A binder for this site on NPr, a phosphocarrier protein from Pseudomonadota, faces a mixed surface. Nonpolar side chains that favor burial lie close to charged and polar groups that need partners if they are to give up their water. The candidate is a helical minibinder of 73 residues. Nothing here has been made or assayed, and all structures and binding outcomes are computed.

Target sequence: MTTAVLKIENIKGLHARASAKLVEVVERFDADATVRKDGETASGDSIMGLLMLAASIGTYIEVETRGPDAEPLLAAITALVADKFGEGD

Starting binder: SELPRTDKKLRALRKKLTSRVSSPEDKAIIRKVMTNAQLSLVGNGPGGIFEIIKEQLKDVVPEAEEVVDAIRN

The two are predicted to dock like this:
């Protein structure tokens, strides 16, 4: 259980602040994340990489996690995306 | 360009700095400083980022200046 497809539901999508929150979640776990959209790939520890995916509201990202904490990290990322990155829209 | 290489250095630097402290509080400080550095890279480019990191972490991370300079070069 190391991969999930997640729908972007916050109005601004994976913009700079959302990307920063994703990186901060990844940094709390002994695990790595890879995020993919439309053939583009970014590391979950790179705000610049995540921003460049340009994942907008209504689109999907694929998240893969690896490492000792791969499962709790994937759960935390899933929750963050479902919470619209804390952006109450 | 210079942005992807600087981004890679900042990611490596976070790991190195974090490994030099043990307390959760110090690790949280490093995390915040490094998140702000990554945001600055995107918004303002690479200028001055390593100097800011050194200043913000000099009293938190043992030999912070030396670690930052090693990664920068």
């Amino acid at each position: 259980m190391t991969t999930a497809v997640l729908k972007i539901e916050n109005i601004k999508g994976l913009h700079a602040r959302a990307s920063a929150k994703l990186v901060e979640v990844v940094e709390r776990f002994d695990a790595d994340a890879t995020v993919r959209k439309d053939g583009e790939t970014a590391s979950g520890d790179s705000i610049m990489g995540l921003l460049m995916l340009a994942a907008s509201i209504g689109t999907y990202i694929e998240v893969e996690t690896r490492g000792p904490d791969a499962e709790p990290l994937l759960a935390a990322i899933t929750a963050l995306v479902a919470d619209k990155f804390g952006e109450g829209d | 360009s210079e942005l992807p290489r600087t981004d890679k250095k900042l990611r490596a630097l976070r790991k190195k700095l974090t490994s030099r402290v043990s307390s959760p509080e110090d690790k949280a400080i490093i995390r915040k400083v490094m998140t702000n550095a990554q945001l600055s890279l995107v918004g303002n480019g690479p200028g001055g980022i390593f100097e800011i990191i050194k200043e913000q972490l000099k009293d938190v991370v043992p030999e912070a200046e030396e670690v930052v300079d090693a990664i920068r070069n």

The binder's first helix lays Pro4 and Asp7 against target Met48, with Asp7 also hydrogen bonding to target Ser46. Binder Arg11 and Arg14 form salt bridges to target Asp45 and Glu27, respectively. From its second helix, Arg31, Thr35, Gln38, Leu39 and Val42 run from the target's Glu27 and Glu24 to its nonpolar Ala16, Ile47, Met48 and Leu51. This design is the current lead.

Flag on R31L, L39Q and V42I together: possible large affinity loss. In the lead, binder Arg31 meets target Glu27, Leu39 covers Ala16 and Ile47, and Val42 covers Met48 and Leu51. The mutant cannot be placed reliably on the target. Removing a positive charge beside an acid and putting an amide against nonpolar surface are both plausible costs, but neither is isolated.

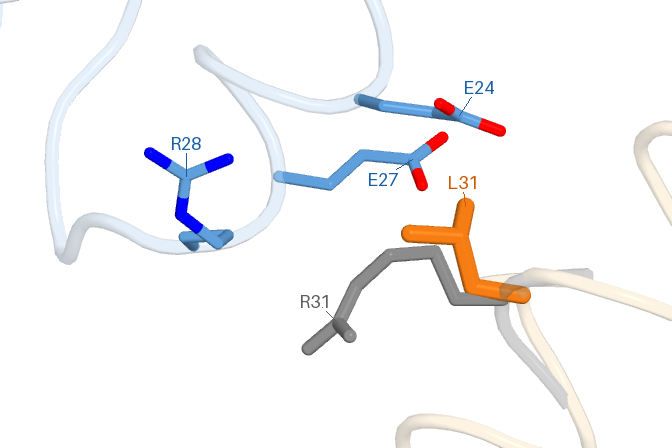
R31L near target Glu24, Glu27 and Arg28, overlaid on the earlier pose, with the old side chain gray, the new one orange and target residues blue. These views use one predicted model apiece and draw its polar contacts as dashes; only those that persist from model to model count as bonds in the text.

Quick pass on R11A, R31N and V42G: the set seems to hurt predicted binding badly. No dependable binding mode emerges. Alanine cannot replace binder Arg11's salt bridge to target Asp45, asparagine is shorter than the arginine that reached Glu27, and glycine offers Met48 no side chain. Any of these could contribute.

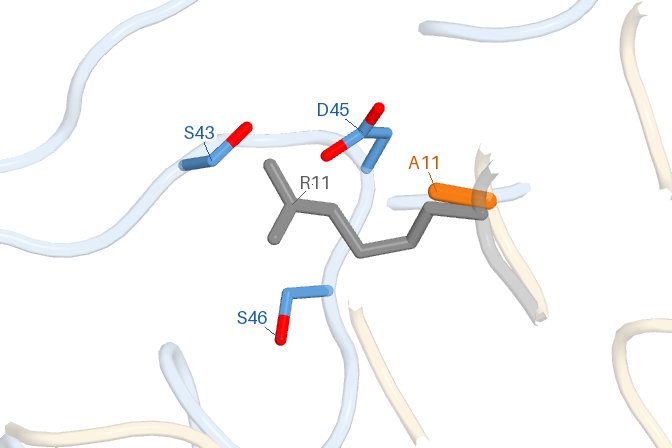
R11A overlaid on the earlier pose, beside target Ser43, Asp45 and Ser46.

As a result of R14G, L39Y and V42I, predicted affinity is lost. Binder Gly14 gives up the salt bridge to target Glu27. Tyr39 keeps target Ile47 but trades Ala16 for Ala20, while Ile42 keeps Met48 and trades Leu51 for Ile47. Binder Thr35 moves its hydrogen bond from Glu24 to Glu27, and Gln38 gains one to the Ile47 backbone. The rearrangement apparently fails to repay the lost charge pair, though the changes cannot be separated.

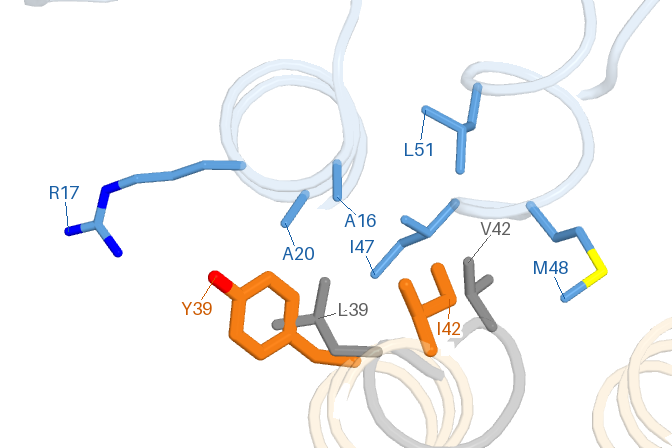
L39Y and V42I among target Ala16, Ala20, Ile47, Met48 and Leu51.

A change is made to the binder: I49L. The predicted outcome for binding is essentially no change. Neither side chain makes lasting contact with the target from this spot in the third helix, which fits a neutral swap of isomers. The starting design stays the lead.

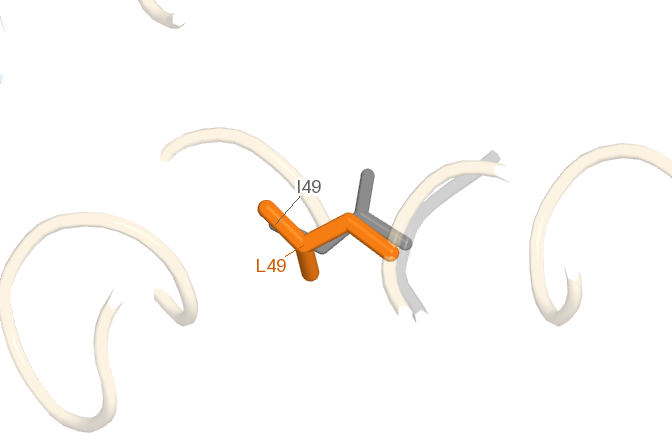
I49L, with no target residue close enough to draw.

Judged against the current lead, the combination of P4F, A28E and L39M confers improved predicted binding. Binder Glu28 forms a salt bridge to target Arg28, where alanine had no steady contact. Phe4 takes over proline's contact with target Met48, offering a broader nonpolar face, and flexible Met39 keeps Ala16 and Ile47. Binder Gln38 adds a hydrogen bond to the Ile47 backbone, while Thr35 loses its bond to Glu24. Credit belongs to the set, and all three changes carry forward into the new lead.

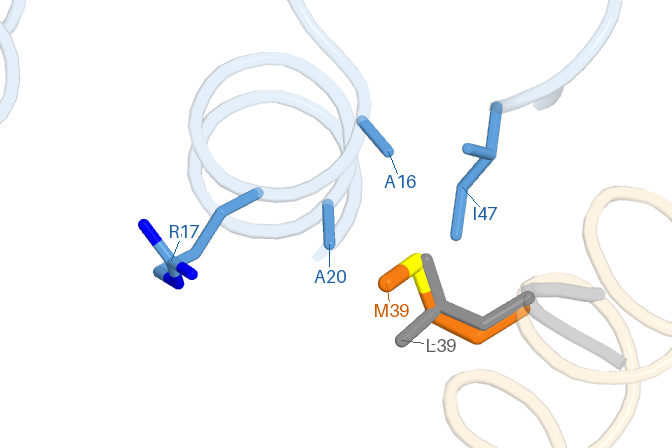
L39M beside target Ala16, Arg17, Ala20 and Ile47.

Flag on F4I, R11N and E28W: possible steep affinity loss. The mutant has no trustworthy placement on the target. Binder Phe4 was covering target Met48, while Arg11 and Glu28 were paired with target Asp45 and Arg28. Neutral replacements cannot make those salt bridges, which may explain the result.

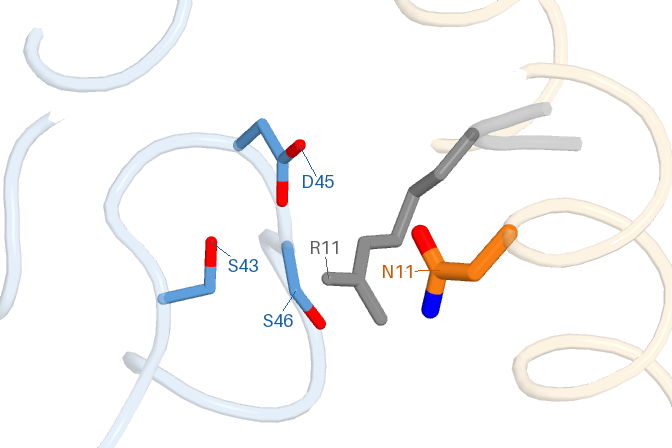
R11N overlaid on the earlier pose, near target Ser43, Asp45 and Ser46.

Quick pass on E63G: seems to hurt binding in the prediction. This binder loop position has no steady target contact before or after, yet Gln38 loses its hydrogen bond to the target's Ile47 backbone. Glycine might loosen the fold, but the contacts do not establish a cause.

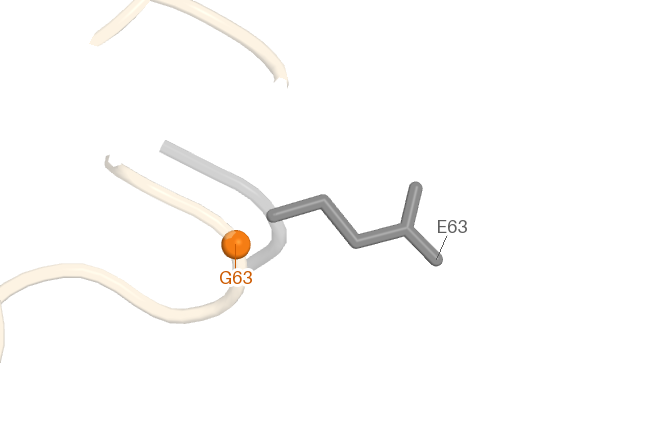
E63G, with no target residue within drawing range.

As a result of R72E, computed affinity falls. The charge reversal lies in the binder's fourth helix, where neither residue engages the target. Binder Gln38 again loses its bond to the Ile47 backbone, and the link between the two events is unexplained.

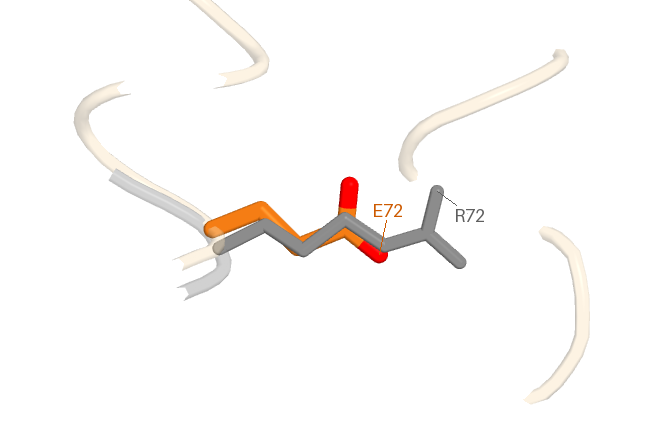
R72E, with no target residue near enough to show.

Another change is made to the binder: R31E. The predicted outcome is a sharp decline in binding. Binder Arg31 lies against target Glu27 and Arg28, close to the latter's like charge. Glutamate might seem a better neighbor for Arg28, but it only grazes that residue and Glu24, and the Glu27 contact disappears. The target's acids probably make this a poor place for a short, negative side chain.

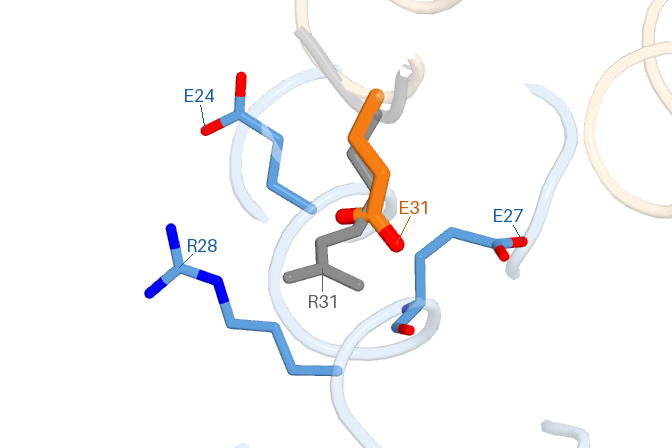
R31E beside target Glu24, Glu27 and Arg28.

Judged against the current lead, L3V confers diminished predicted binding. Binder Val3 sits more fully against target Met48, which leucine only brushes, and Lys15 gains a salt bridge to target Asp45. However, Gln38 loses its bond to the Ile47 backbone. That loss may outweigh the additions, as may valine's weaker preference for helices.

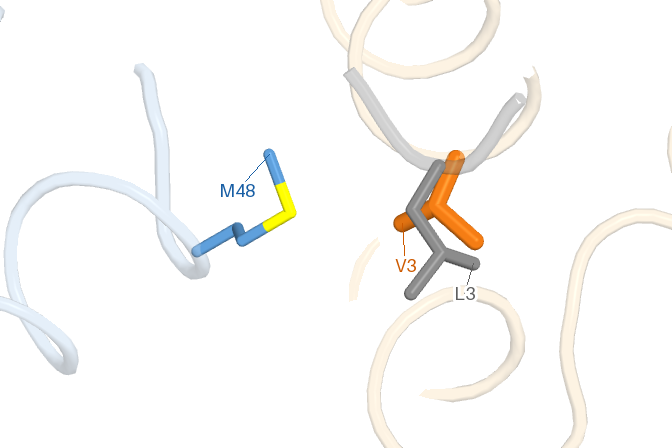
L3V next to target Met48.

Flag on V42L: possible affinity loss. Both valine and leucine contact target Met48 from the binder's second helix. Binder Lys15 picks up target Asp45 and Thr35 regains its hydrogen bond to Glu24, but the Gln38 bond to the Ile47 backbone goes. The larger side chain may shift this helix enough to disturb Gln38, one turn away.

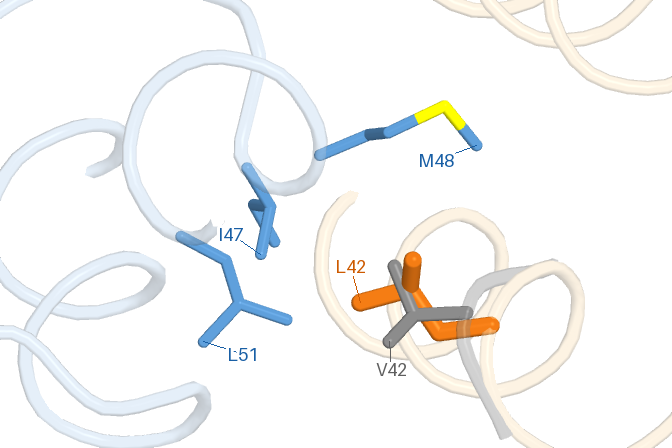
V42L near target Ile47, Met48 and Leu51.

Quick pass on L3F: seems to weaken modelled binding. Binder Phe3 and Leu41 now rest against target Met48, but Asp7 loses that contact and Gln38 loses its bond to the Ile47 backbone. As with valine, closer contact from position 3 comes with a poorer result, suggesting that it unsettles the surrounding fit.

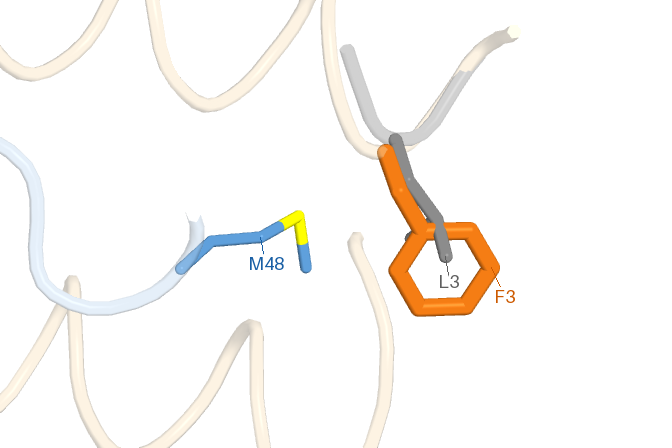
L3F next to target Met48.

As a result of T35I, predicted affinity rises substantially. In the lead, binder Thr35 touches target Glu24 without hydrogen bonding to it. Isoleucine keeps that contact and also reaches target Val23 and Ile47, while binder Arg14 recovers its salt bridge to Glu27. Replacing a hydroxyl with more hydrocarbon likely fills a nonpolar patch that threonine left uncovered. This mutant becomes the current lead.

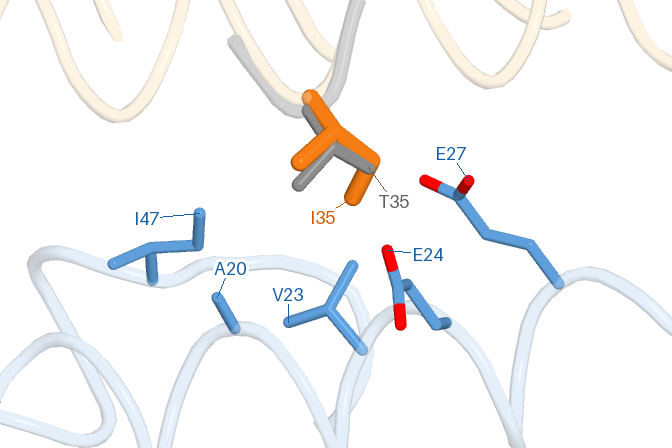
T35I among target Ala20, Val23, Glu24, Glu27 and Ile47.

Three changes are made to the binder: L3I, D7N and E28I. The predicted outcome is a decline. Binder Ile3 still contacts target Met48, and Asn7 preserves both the Ser46 hydrogen bond and the Met48 contact. Ile28 loses the salt bridge to target Arg28, and Ile35 pulls away from Val23 and Ile47. Binder Arg11 gains a hydrogen bond to Ser43, and Arg31 pairs with Glu24 and leans on target Arg28, apparently too little to compensate. No single change can be blamed.

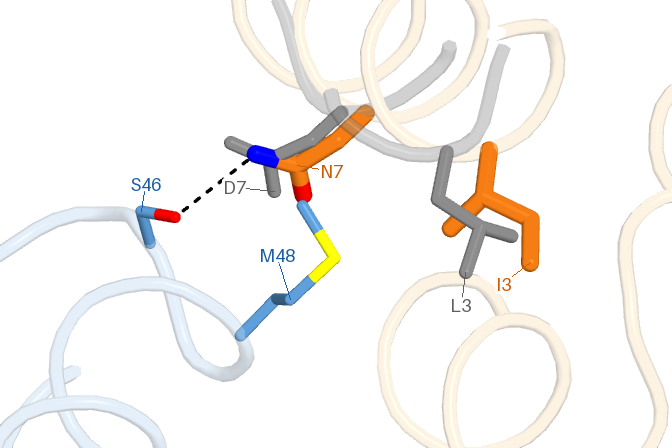
D7N and L3I beside target Ser46 and Met48.

Judged against the current lead, the set L3V, R11F and E28Y confers greatly diminished predicted binding. No convincing complex is found. Binder Leu3 was touching target Met48, and the aromatic rings replace the charged partners of target Asp45 and Arg28. Losing those pairs is a likely cause, though L3V was also unfavorable alone in the previous lead.

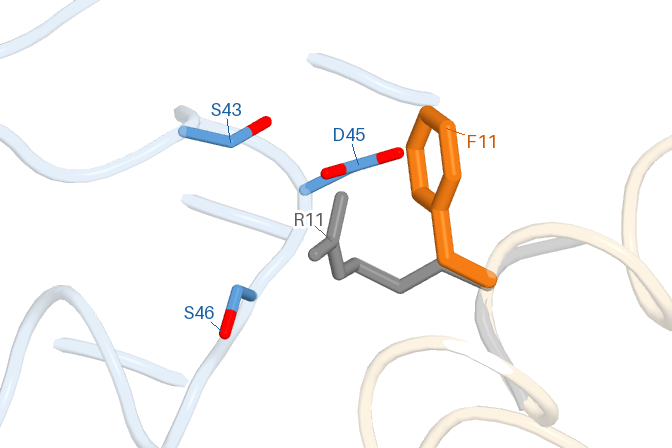
R11F overlaid on the earlier pose, next to target Ser43, Asp45 and Ser46.

Flag on Q38A: possible major affinity loss. Binder Gln38 hydrogen bonds to the backbone of target Asp45 and Ile47 and lies against Ile47. Alanine cannot make these side-chain bonds and scarcely reaches Ile47. Binder Ile35 also loses Ile47, and Val42 loses Met48, suggesting that the glutamine holds the second helix in position.

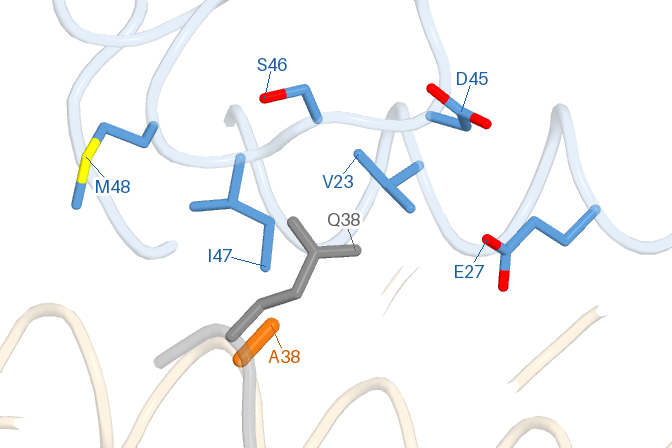
Q38A near target Asp45, Ser46, Ile47 and Met48.

The best design overall carries P4F, A28E, T35I and L39M. Its interface is modelled with confidence, and it is predicted to bind far better than the start.

Final binder: SELFRTDKKLRALRKKLTSRVSSPEDKEIIRKVMINAQMSLVGNGPGGIFEIIKEQLKDVVPEAEEVVDAIRN

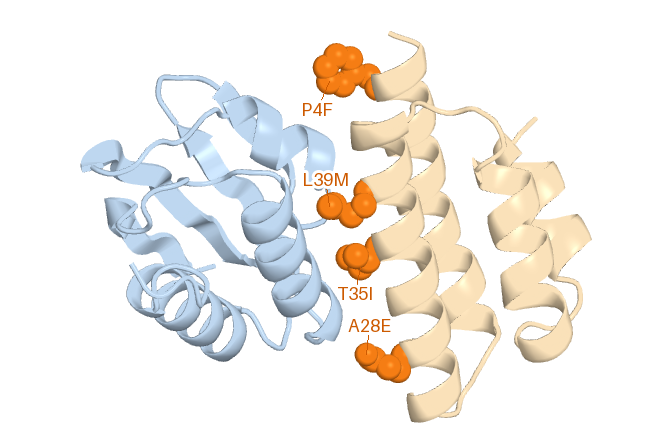
The final complex, with the target pale blue, the binder pale orange and side chains that differ from the start as orange spheres.

The predictions favor a binder that combines nonpolar cover with well-placed polar groups. Single changes support isoleucine at binder position 35 against target Val23 and Ile47, glutamine at 38 bonding to the Asp45 and Ile47 backbone, and arginine over glutamate at 31 beside Glu27. Binder Leu3, Phe4 and Val42 surround target Met48, Asp7 bonds to Ser46, and Met39 covers Ala16, Ala20 and Ile47. Binder Arg11, Arg14 and Glu28 pair with target Asp45, Glu27 and Arg28, respectively, although the evidence for these salt bridges, and for Phe4 and Met39, comes only from combined changes.

The predictions argue against stripping those charge pairs, truncating Gln38, enlarging Val42 or replacing Leu3 just to add contact with Met48. Even changes away from the interface, such as E63G and R72E, can carry a predicted cost, so a new contact is best weighed against whatever is lost elsewhere.